# Mutating an antibody Fv against galactosyldiacylglycerol synthase

The target is galactosyldiacylglycerol synthase from unclassified Acidobacteriota, possibly a single domain of it: MIKLYDNENENEVGIISEAQLDVLVEELADESLDEYTYNINPKVISYLEGSGADSDLITLLRRALGSRTSMELRYEPD

The starting Fv, with its heavy chain (HC) and light chain (LC) each numbered sequentially: VH: QVQLQESGPGLVKPSETLSLTCTVSGYPSSYLITYNWIRQPFGKGLEWMGYINYKGRAYFNPSLKNRVTISRDTSKNQFSLKLSSVTAADTAVYYCARLHKVGGSNYWGQGTTVTVSS VL: DIQMTQSPSSLSASVGDRVTITCRASQDIRYPLNWYQQKPGKAPKLLIYYASHLASGVPSRFSGSGSGTDYTFTISSLQPEDIATYFCQQKRYNLVTFGGGTKLEIK

Predicted structure:
């Protein structure tokens, strides 16, 4: 299992599977300089949803973003 | 159990290209898995040369970038190293490794010695 | 370019001793740091990943800690089979860098 953090405030935002993380890495590979962080915004979330990311992952990302226009996610091993 | 095996010539002449292949018993379709070449000169530390991911995107050690190519053949569960313009300084044990970006999944070949000599 | 300074380069200790090895990064690497054990003629074996996670099948006498630029590897009670060279490894910014290694010997 993989822990997701809000990299801006260090809050844990949830736990995801390796398969769910693999979707993030695959779809956003060109967006990350350090391989452990991703910039998330509503367009990114919609893109992931349209690419077939599962609904639990999408719900988690939308909740983590909240009303912000963007955020930085970080992942770590659980 | 994942197993890796290096193969290729053990002796290479100066100025020629060193070419090695790694055969992997498992080649999963995951961007979290990286397929690496690491070398170790005798009596010295480990030097990462580069990796290739599942989709074929490669990343290289900047100190070797102009001389290194890494490629894959997923139909044969293989990935390969080419190092151009070799000198005696390239004599080392060469390892292939299947590593994980996040987890503890970590598999190495036994290593193969390549000597650069006239 | 991230440089890893590993210390000491060699170490001699007695069975039962607590052994500590350090790695310092030239920049903040934020936890993706691993520790490997290498015995003569063998490939490296992963002991610790992500600074503090114990790899599967690794004895609990091995541990890791640290953050930012400073990382520590510890053997709580040295055993005869722990004779090896130990390496740290960082992997941030699509780069992989190994420390220079610590050769551990038993007195």
């Amino acid at each position: 299992m993989i822990k997701l953090y809000d990299n801006e405030n260090e809050n844990e935002v949830g736990i995801i599977s390796e398969a769910q993380l693999d979707v993030l890495v695959e779809e956003l590979a060109d967006e990350s300089l350090d391989e452990y962080t991703y910039n998330i915004n509503p367009k990114v979330i919609s893109y992931l949803e349209g690419s077939g990311a599962d609904s639990d992952l999408i719900t988690l990302l939308r909740r983590a973003l909240g009303s912000r226009t963007s955020m930085e996610l970080r992942y770590e091993p659980d | 159990q994942v197993q890796l095996q290096e193969s290729g010539p053990g002796l290479v002449k100066p100025s020629e290209t060193l070419s090695l292949t790694c055969t992997v018993s498992g080649y999963p379709s995951s961007y979290l898995i990286t397929y690496n070449w690491i070398r170790q000169p005798f009596g010295k530390g480990l030097e990462w040369m580069g990796y290739i991911n599942y989709k074929g995107r490669a990343y290289f050690n900047p100190s070797l970038k102009n001389r290194v190519t890494i490629s894959r053949d997923t139909s044969k569960n293989q990935f390969s190293l080419k190092l151009s313009s070799v000198t005696a300084a390239d004599t080392a044990v060469y390892y292939c490794a299947r590593l994980h970006k996040v987890g503890g999944s970590n598999y190495w070949g036994q290593g193969t010695t390549v000597t650069v000599s006239s | 370019d991230i440089q890893m300074t590993q210390s000491p380069s060699s170490l001699s200790a007695s069975v039962g001793d607590r052994v500590t090895i350090t790695c310092r990064a030239s920049q903040d690497i934020r936890y993706p740091l691993n520790w490997y054990q290498q015995k003569p003629g063998k490939a490296p074996k992963l002991l610790i990943y992500y600074a503090s996670h114990l790899a599967s099948g690794v004895p609990s006498r091995f541990s890791g800690s640290g953050s930012g630029t400073d990382y520590t590897f510890t053997i709580s009670s040295l055993q005869p089979e722990d004779i090896a060279t130990y390496f740290c490894q960082q992997k941030r910014y699509n780069l992989v860098t190994f420390g220079g290694g610590t050769k551990l010997e038993i007195k």

All structures and binding outcomes here are a model's predictions, and none comes from an experiment.

## CDR-L3 and CDR-L2

The first trial, LC R92Y, is predicted to diminish binding sharply. LC Arg92 forms a salt bridge with target Asp34, and with tyrosine there the model cannot place the Fv reliably. A neutral ring probably makes a poor substitute for a positive charge beside this carboxylate. The starting design remains the current lead.

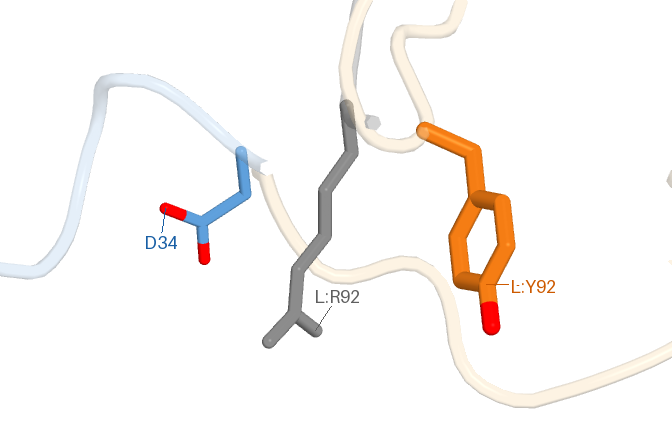
LC R92Y beside target Asp34, with the old side chain in gray, the new one in orange and the target in blue. The close-ups each come from a single predicted structure, whose polar contacts are dashed; the text counts only contacts that most of the models share.

With LC Y50W, predicted affinity is higher. LC Tyr50 rests against target Glu76 and Pro77; tryptophan keeps both and also reaches target Tyr36. Its larger ring system seems to cover this patch more fully. Elsewhere, HC Leu32 gains contact with target Glu18. The mutation is carried forward.

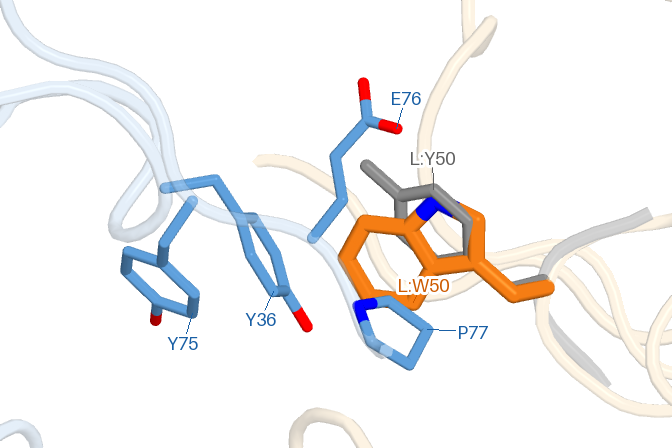
LC Y50W with target Tyr36, Tyr75, Glu76 and Pro77.

## CDR-H3, CDR-L1 and CDR-H2

HC K101I is predicted to boost binding and joins the current lead. HC Lys101 makes a salt bridge with target Glu35 and a backbone hydrogen bond to target Tyr36. Isoleucine trades these for hydrophobic contact with target Val25, while LC Lys91 takes over the pairing with Glu35. The interface may therefore gain nonpolar packing without leaving that acid unpartnered.

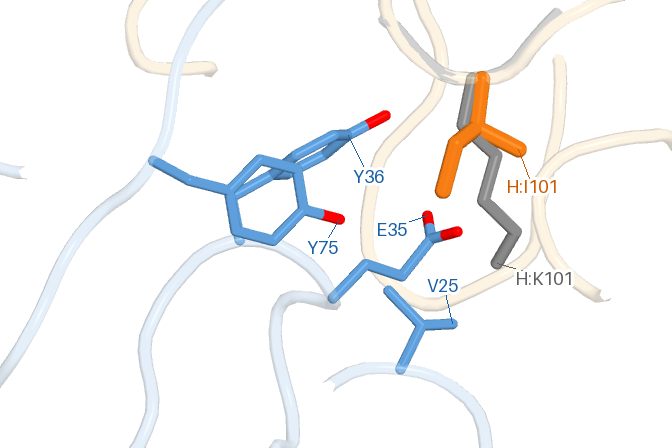
HC K101I among target Val25, Glu35, Tyr36 and Tyr75.

LC Y31N leaves predicted affinity essentially unchanged. Neither tyrosine nor asparagine has a consistent contact with the target, which probably explains why the swap matters so little. The current lead keeps LC Tyr31.

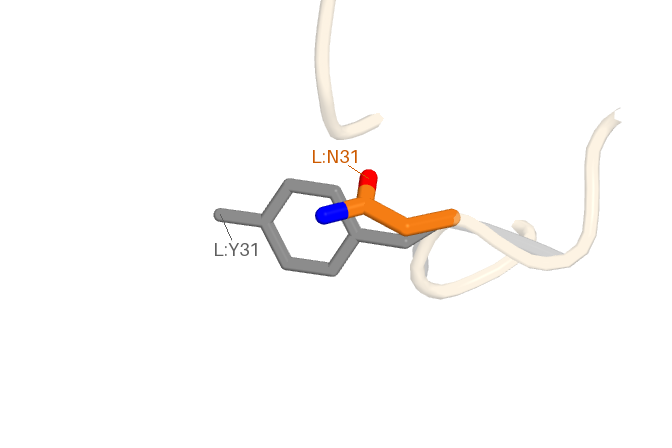
LC Y31N, with no target residue near enough to be drawn.

HC Y51R is far inferior by the score. In the current lead, HC Tyr51 only grazes target Glu35. Arginine forms a salt bridge with target Glu26, and the pose shifts. HC Asn53 and Tyr54 gain contacts with target Glu26 and Val23, respectively, but HC Ser30 and Tyr31 lose their hydrogen bonds to target Asp22, and HC Tyr31 leaves Glu26. The new charge pair apparently costs more in CDR-H1 contacts than it returns, and the mutation is dropped.

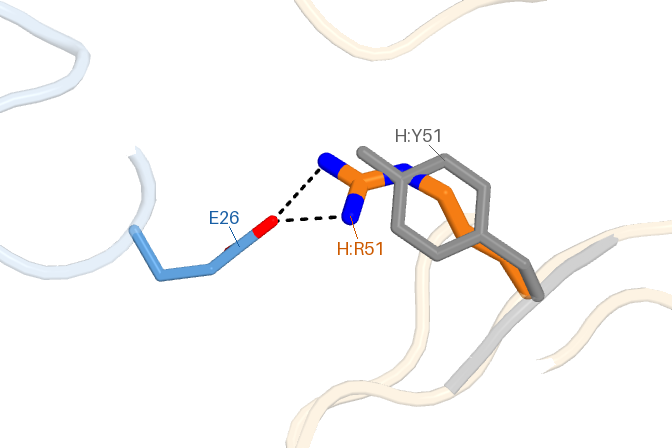
HC Y51R near target Glu26, with the old binder laid onto the new pose.

Predicted affinity is much lower for HC R57I + LC W50A, so neither is kept. HC Arg57 pairs with target Asp30, and LC Trp50 covers target Tyr36, Glu76 and Pro77. The variant has no dependable binding arrangement. Isoleucine cannot form the salt bridge and alanine lacks the ring, but this trial cannot tell which loss matters more.

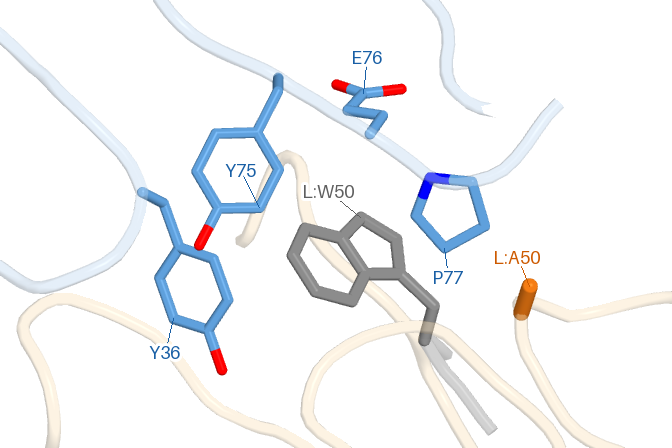
LC W50A facing target Tyr36, Tyr75, Glu76 and Pro77.

## Around target Tyr36, Asp22 and the C-terminal residues

For LC P32Y, predicted affinity is lower than the current lead's. Both proline and tyrosine lie against target Tyr36. LC Arg30 now touches target Arg74, a like charge, and LC His53 loses its hydrogen bond to the backbone of target Asp78. The bulkier residue may nudge the neighboring loops out of position. LC Pro32 stays.

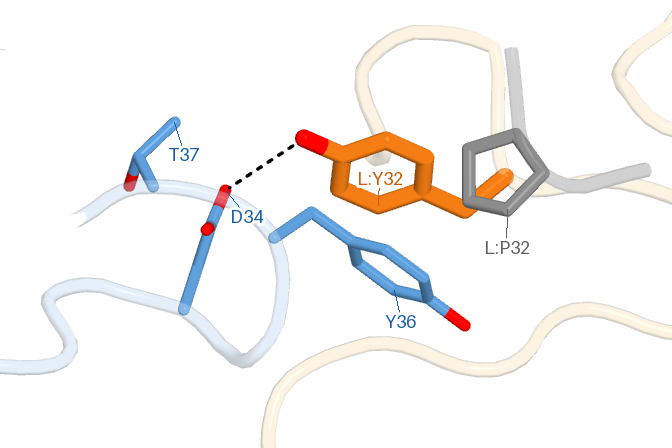
LC P32Y beside target Asp34, Tyr36 and Thr37.

The trial of HC S30K + LC H53P is markedly inferior by the score. HC Ser30 hydrogen bonds to target Asp22, and LC His53 to the backbone of target Asp78; after the mutations, the Fv's placement is uncertain. Lysine may be too long for the serine's site despite its complementary charge, or proline may disturb CDR-L2. Neither effect is isolated, and both mutations are discarded.

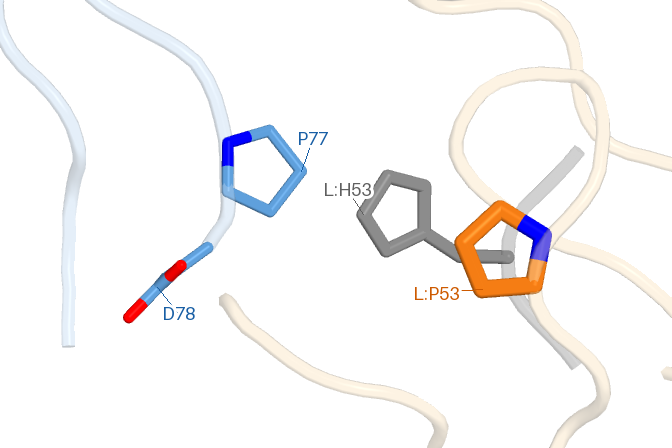
LC H53P near target Pro77 and Asp78, with the variant laid onto the earlier design's pose.

LC W50K + LC Y93R is predicted to diminish binding greatly. It removes the tryptophan over target Tyr36, Glu76 and Pro77, along with the ring of LC Tyr93, a residue that meets target Leu33 and Asp34 and makes a backbone hydrogen bond to Glu35. No trustworthy pose emerges. Even on this acidic target, added positive charge seems unable to replace both aromatic surfaces. The current lead stands.

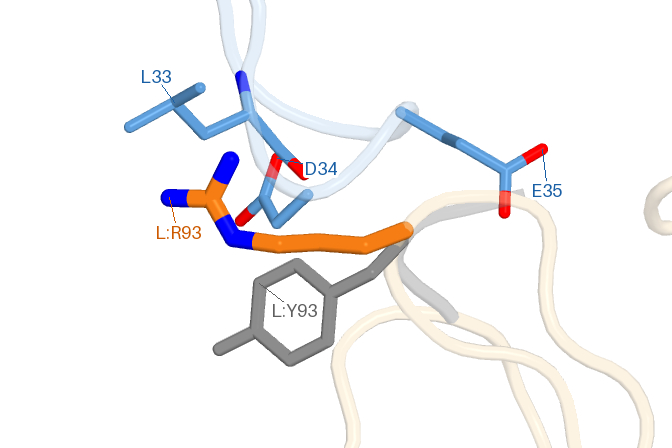
LC Y93R near target Leu33, Asp34 and Glu35, with the variant laid onto the earlier design's pose.

HC V102L is about level with the current lead by the score and is not adopted. Valine touches target Ile2, Leu21 and Tyr75. Leucine keeps Ile2 and Tyr75 but exchanges Leu21 for Tyr36 and Pro77, while LC Lys91 settles against target Glu35. This hydrophobic patch appears to accept either branched side chain.

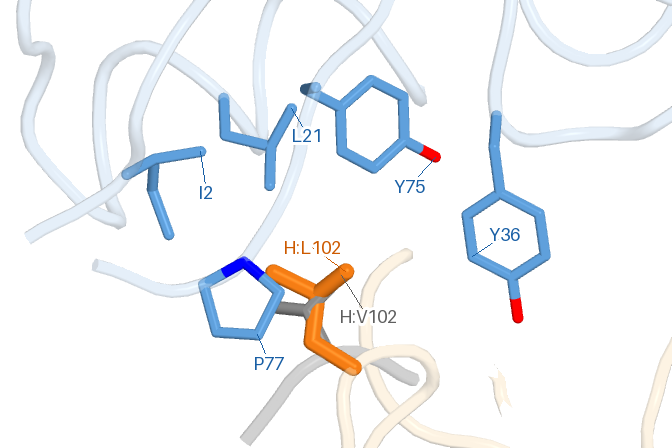
HC V102L among target Ile2, Leu21, Tyr36, Tyr75 and Pro77.

## The target's acidic loop and adjacent helix

With LC R92E, predicted affinity is far lower. In the current lead, LC Arg92 only brushes target Asp34 and Glu35, and glutamate makes no lasting contact. So small a change in contacts does not explain the result. Repulsion from those two acids is plausible, since charges interact without touching. Arginine is retained.

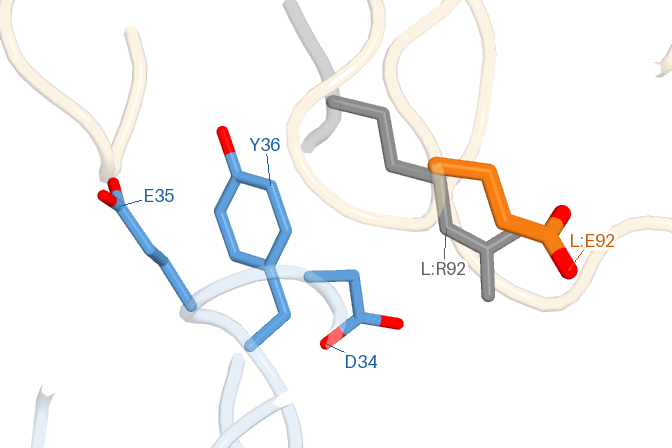
LC R92E near target Asp34, Glu35 and Tyr36.

HC L32Y is predicted to diminish binding severely. HC Leu32 nestles against Glu18, Leu21, Asp22 and Val25 on the target helix, whereas the tyrosine variant cannot be positioned with confidence. The site probably fits a compact aliphatic group and lacks room for a long, rigid ring. The current lead keeps leucine.

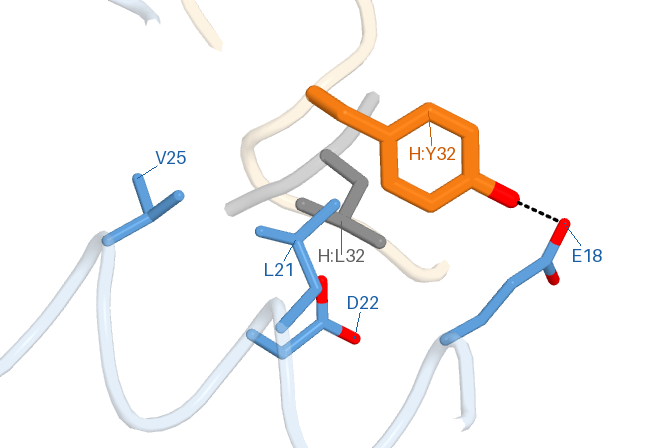
HC L32Y against target Glu18, Leu21, Asp22 and Val25.

By the score, HC I101N + LC R92Y is far inferior, and the pair is set aside. The Fv takes a different pose, in which HC Asn101 loses the isoleucine's contact with target Val25 and finds no steady replacement. LC Tyr92 just skims target Glu35, where arginine also skims Asp34. R92Y alone fares badly in the starting design, so the result cannot be pinned on asparagine.

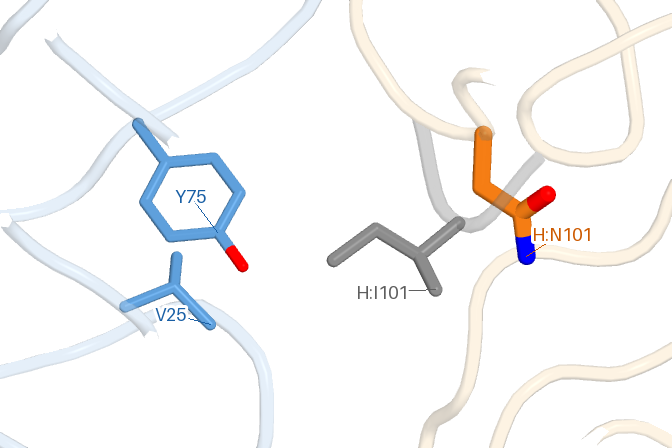
HC I101N with target Val25 and Tyr75.

LC W50Y + LC K91S gives much lower predicted affinity. LC Tyr50 keeps the tryptophan's partners, target Tyr36, Glu76 and Pro77, and adds a hydrogen bond to the backbone of Tyr75. HC Val102 also gains target Tyr36. However, the salt bridge from LC Lys91 to target Glu35 disappears, and serine makes only glancing contact with Tyr36. Both the lost charge pair and the smaller ring may contribute. Neither mutation is kept.

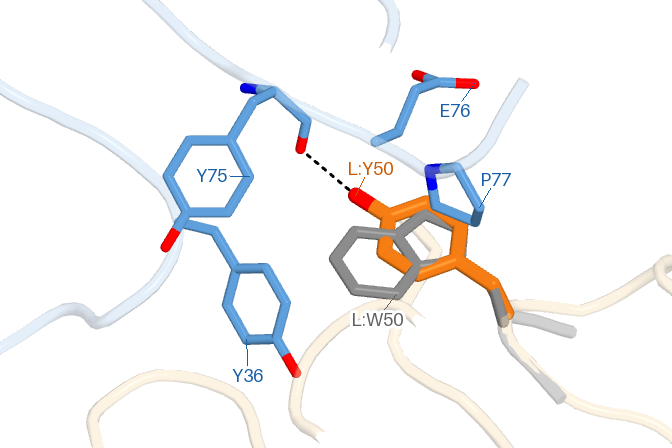
LC W50Y with target Tyr36, Tyr75, Glu76 and Pro77.

HC T34Y + LC Y93F is superior by the score and becomes the current lead. HC position 34 has no consistent target contact before or after. LC Phe93 preserves the tyrosine's packing against target Leu33 and Asp34 and its backbone hydrogen bond to Glu35, suggesting that the hydroxyl is dispensable. The contacts do not explain the gain, and neither mutation can be credited alone.

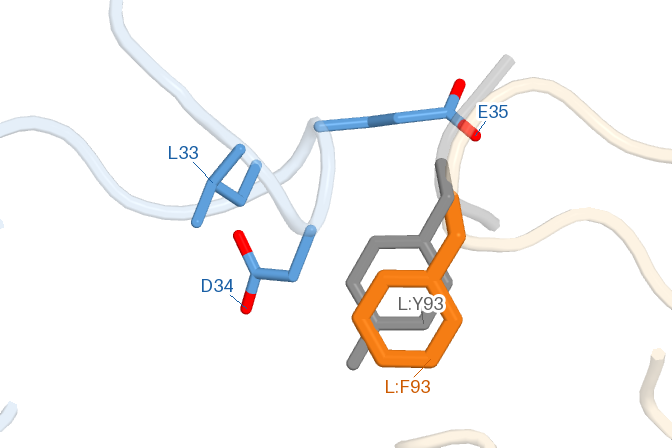
LC Y93F beside target Leu33, Asp34 and Glu35.

## The whole interface

The best design carries HC T34Y + HC K101I + LC Y50W + LC Y93F, and its predicted affinity is far higher than the starting design's, with a confidently modelled interface.

Its sequence: VH: QVQLQESGPGLVKPSETLSLTCTVSGYPSSYLIYYNWIRQPFGKGLEWMGYINYKGRAYFNPSLKNRVTISRDTSKNQFSLKLSSVTAADTAVYYCARLHIVGGSNYWGQGTTVTVSS VL: DIQMTQSPSSLSASVGDRVTITCRASQDIRYPLNWYQQKPGKAPKLLIYWASHLASGVPSRFSGSGSGTDYTFTISSLQPEDIATYFCQQKRFNLVTFGGGTKLEIK

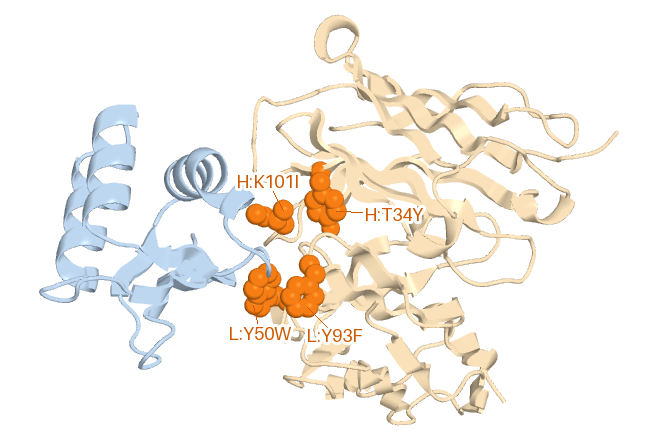
The final complex, with the target in pale blue, the binder in pale orange and side chains that differ from the start as orange spheres.

The predictions favor well-fitted nonpolar side chains on this target's hydrophobic patches. That means leucine at HC 32 against the helix, isoleucine at HC 101 (which contacts target Tyr75 in the final model), and valine or leucine at HC 102. On the LC, they favor Trp50 across target Tyr36, Glu76 and Pro77, compact Pro32, and an aromatic ring at position 93 over target Leu33 and Asp34. HC Tyr34 is supported only together with LC Phe93.

Around these, the favored design places positive charges at specific acids: LC Lys91 at target Glu35, LC Arg92 at Asp34 and HC Arg57 at Asp30. It also keeps hydrogen bonds from HC Ser30 and Tyr31 to target Asp22, HC His100 to Glu18, and LC His53 to the Asp78 backbone, though none of these four positions is mutated alone.

The predictions argue against glutamate or tyrosine at LC 92, tyrosine at position 32 of either chain, and arginine at HC 51. More broadly, they suggest avoiding new positive charges that displace aromatic packing or established hydrogen bonds, however acidic the nearby surface is.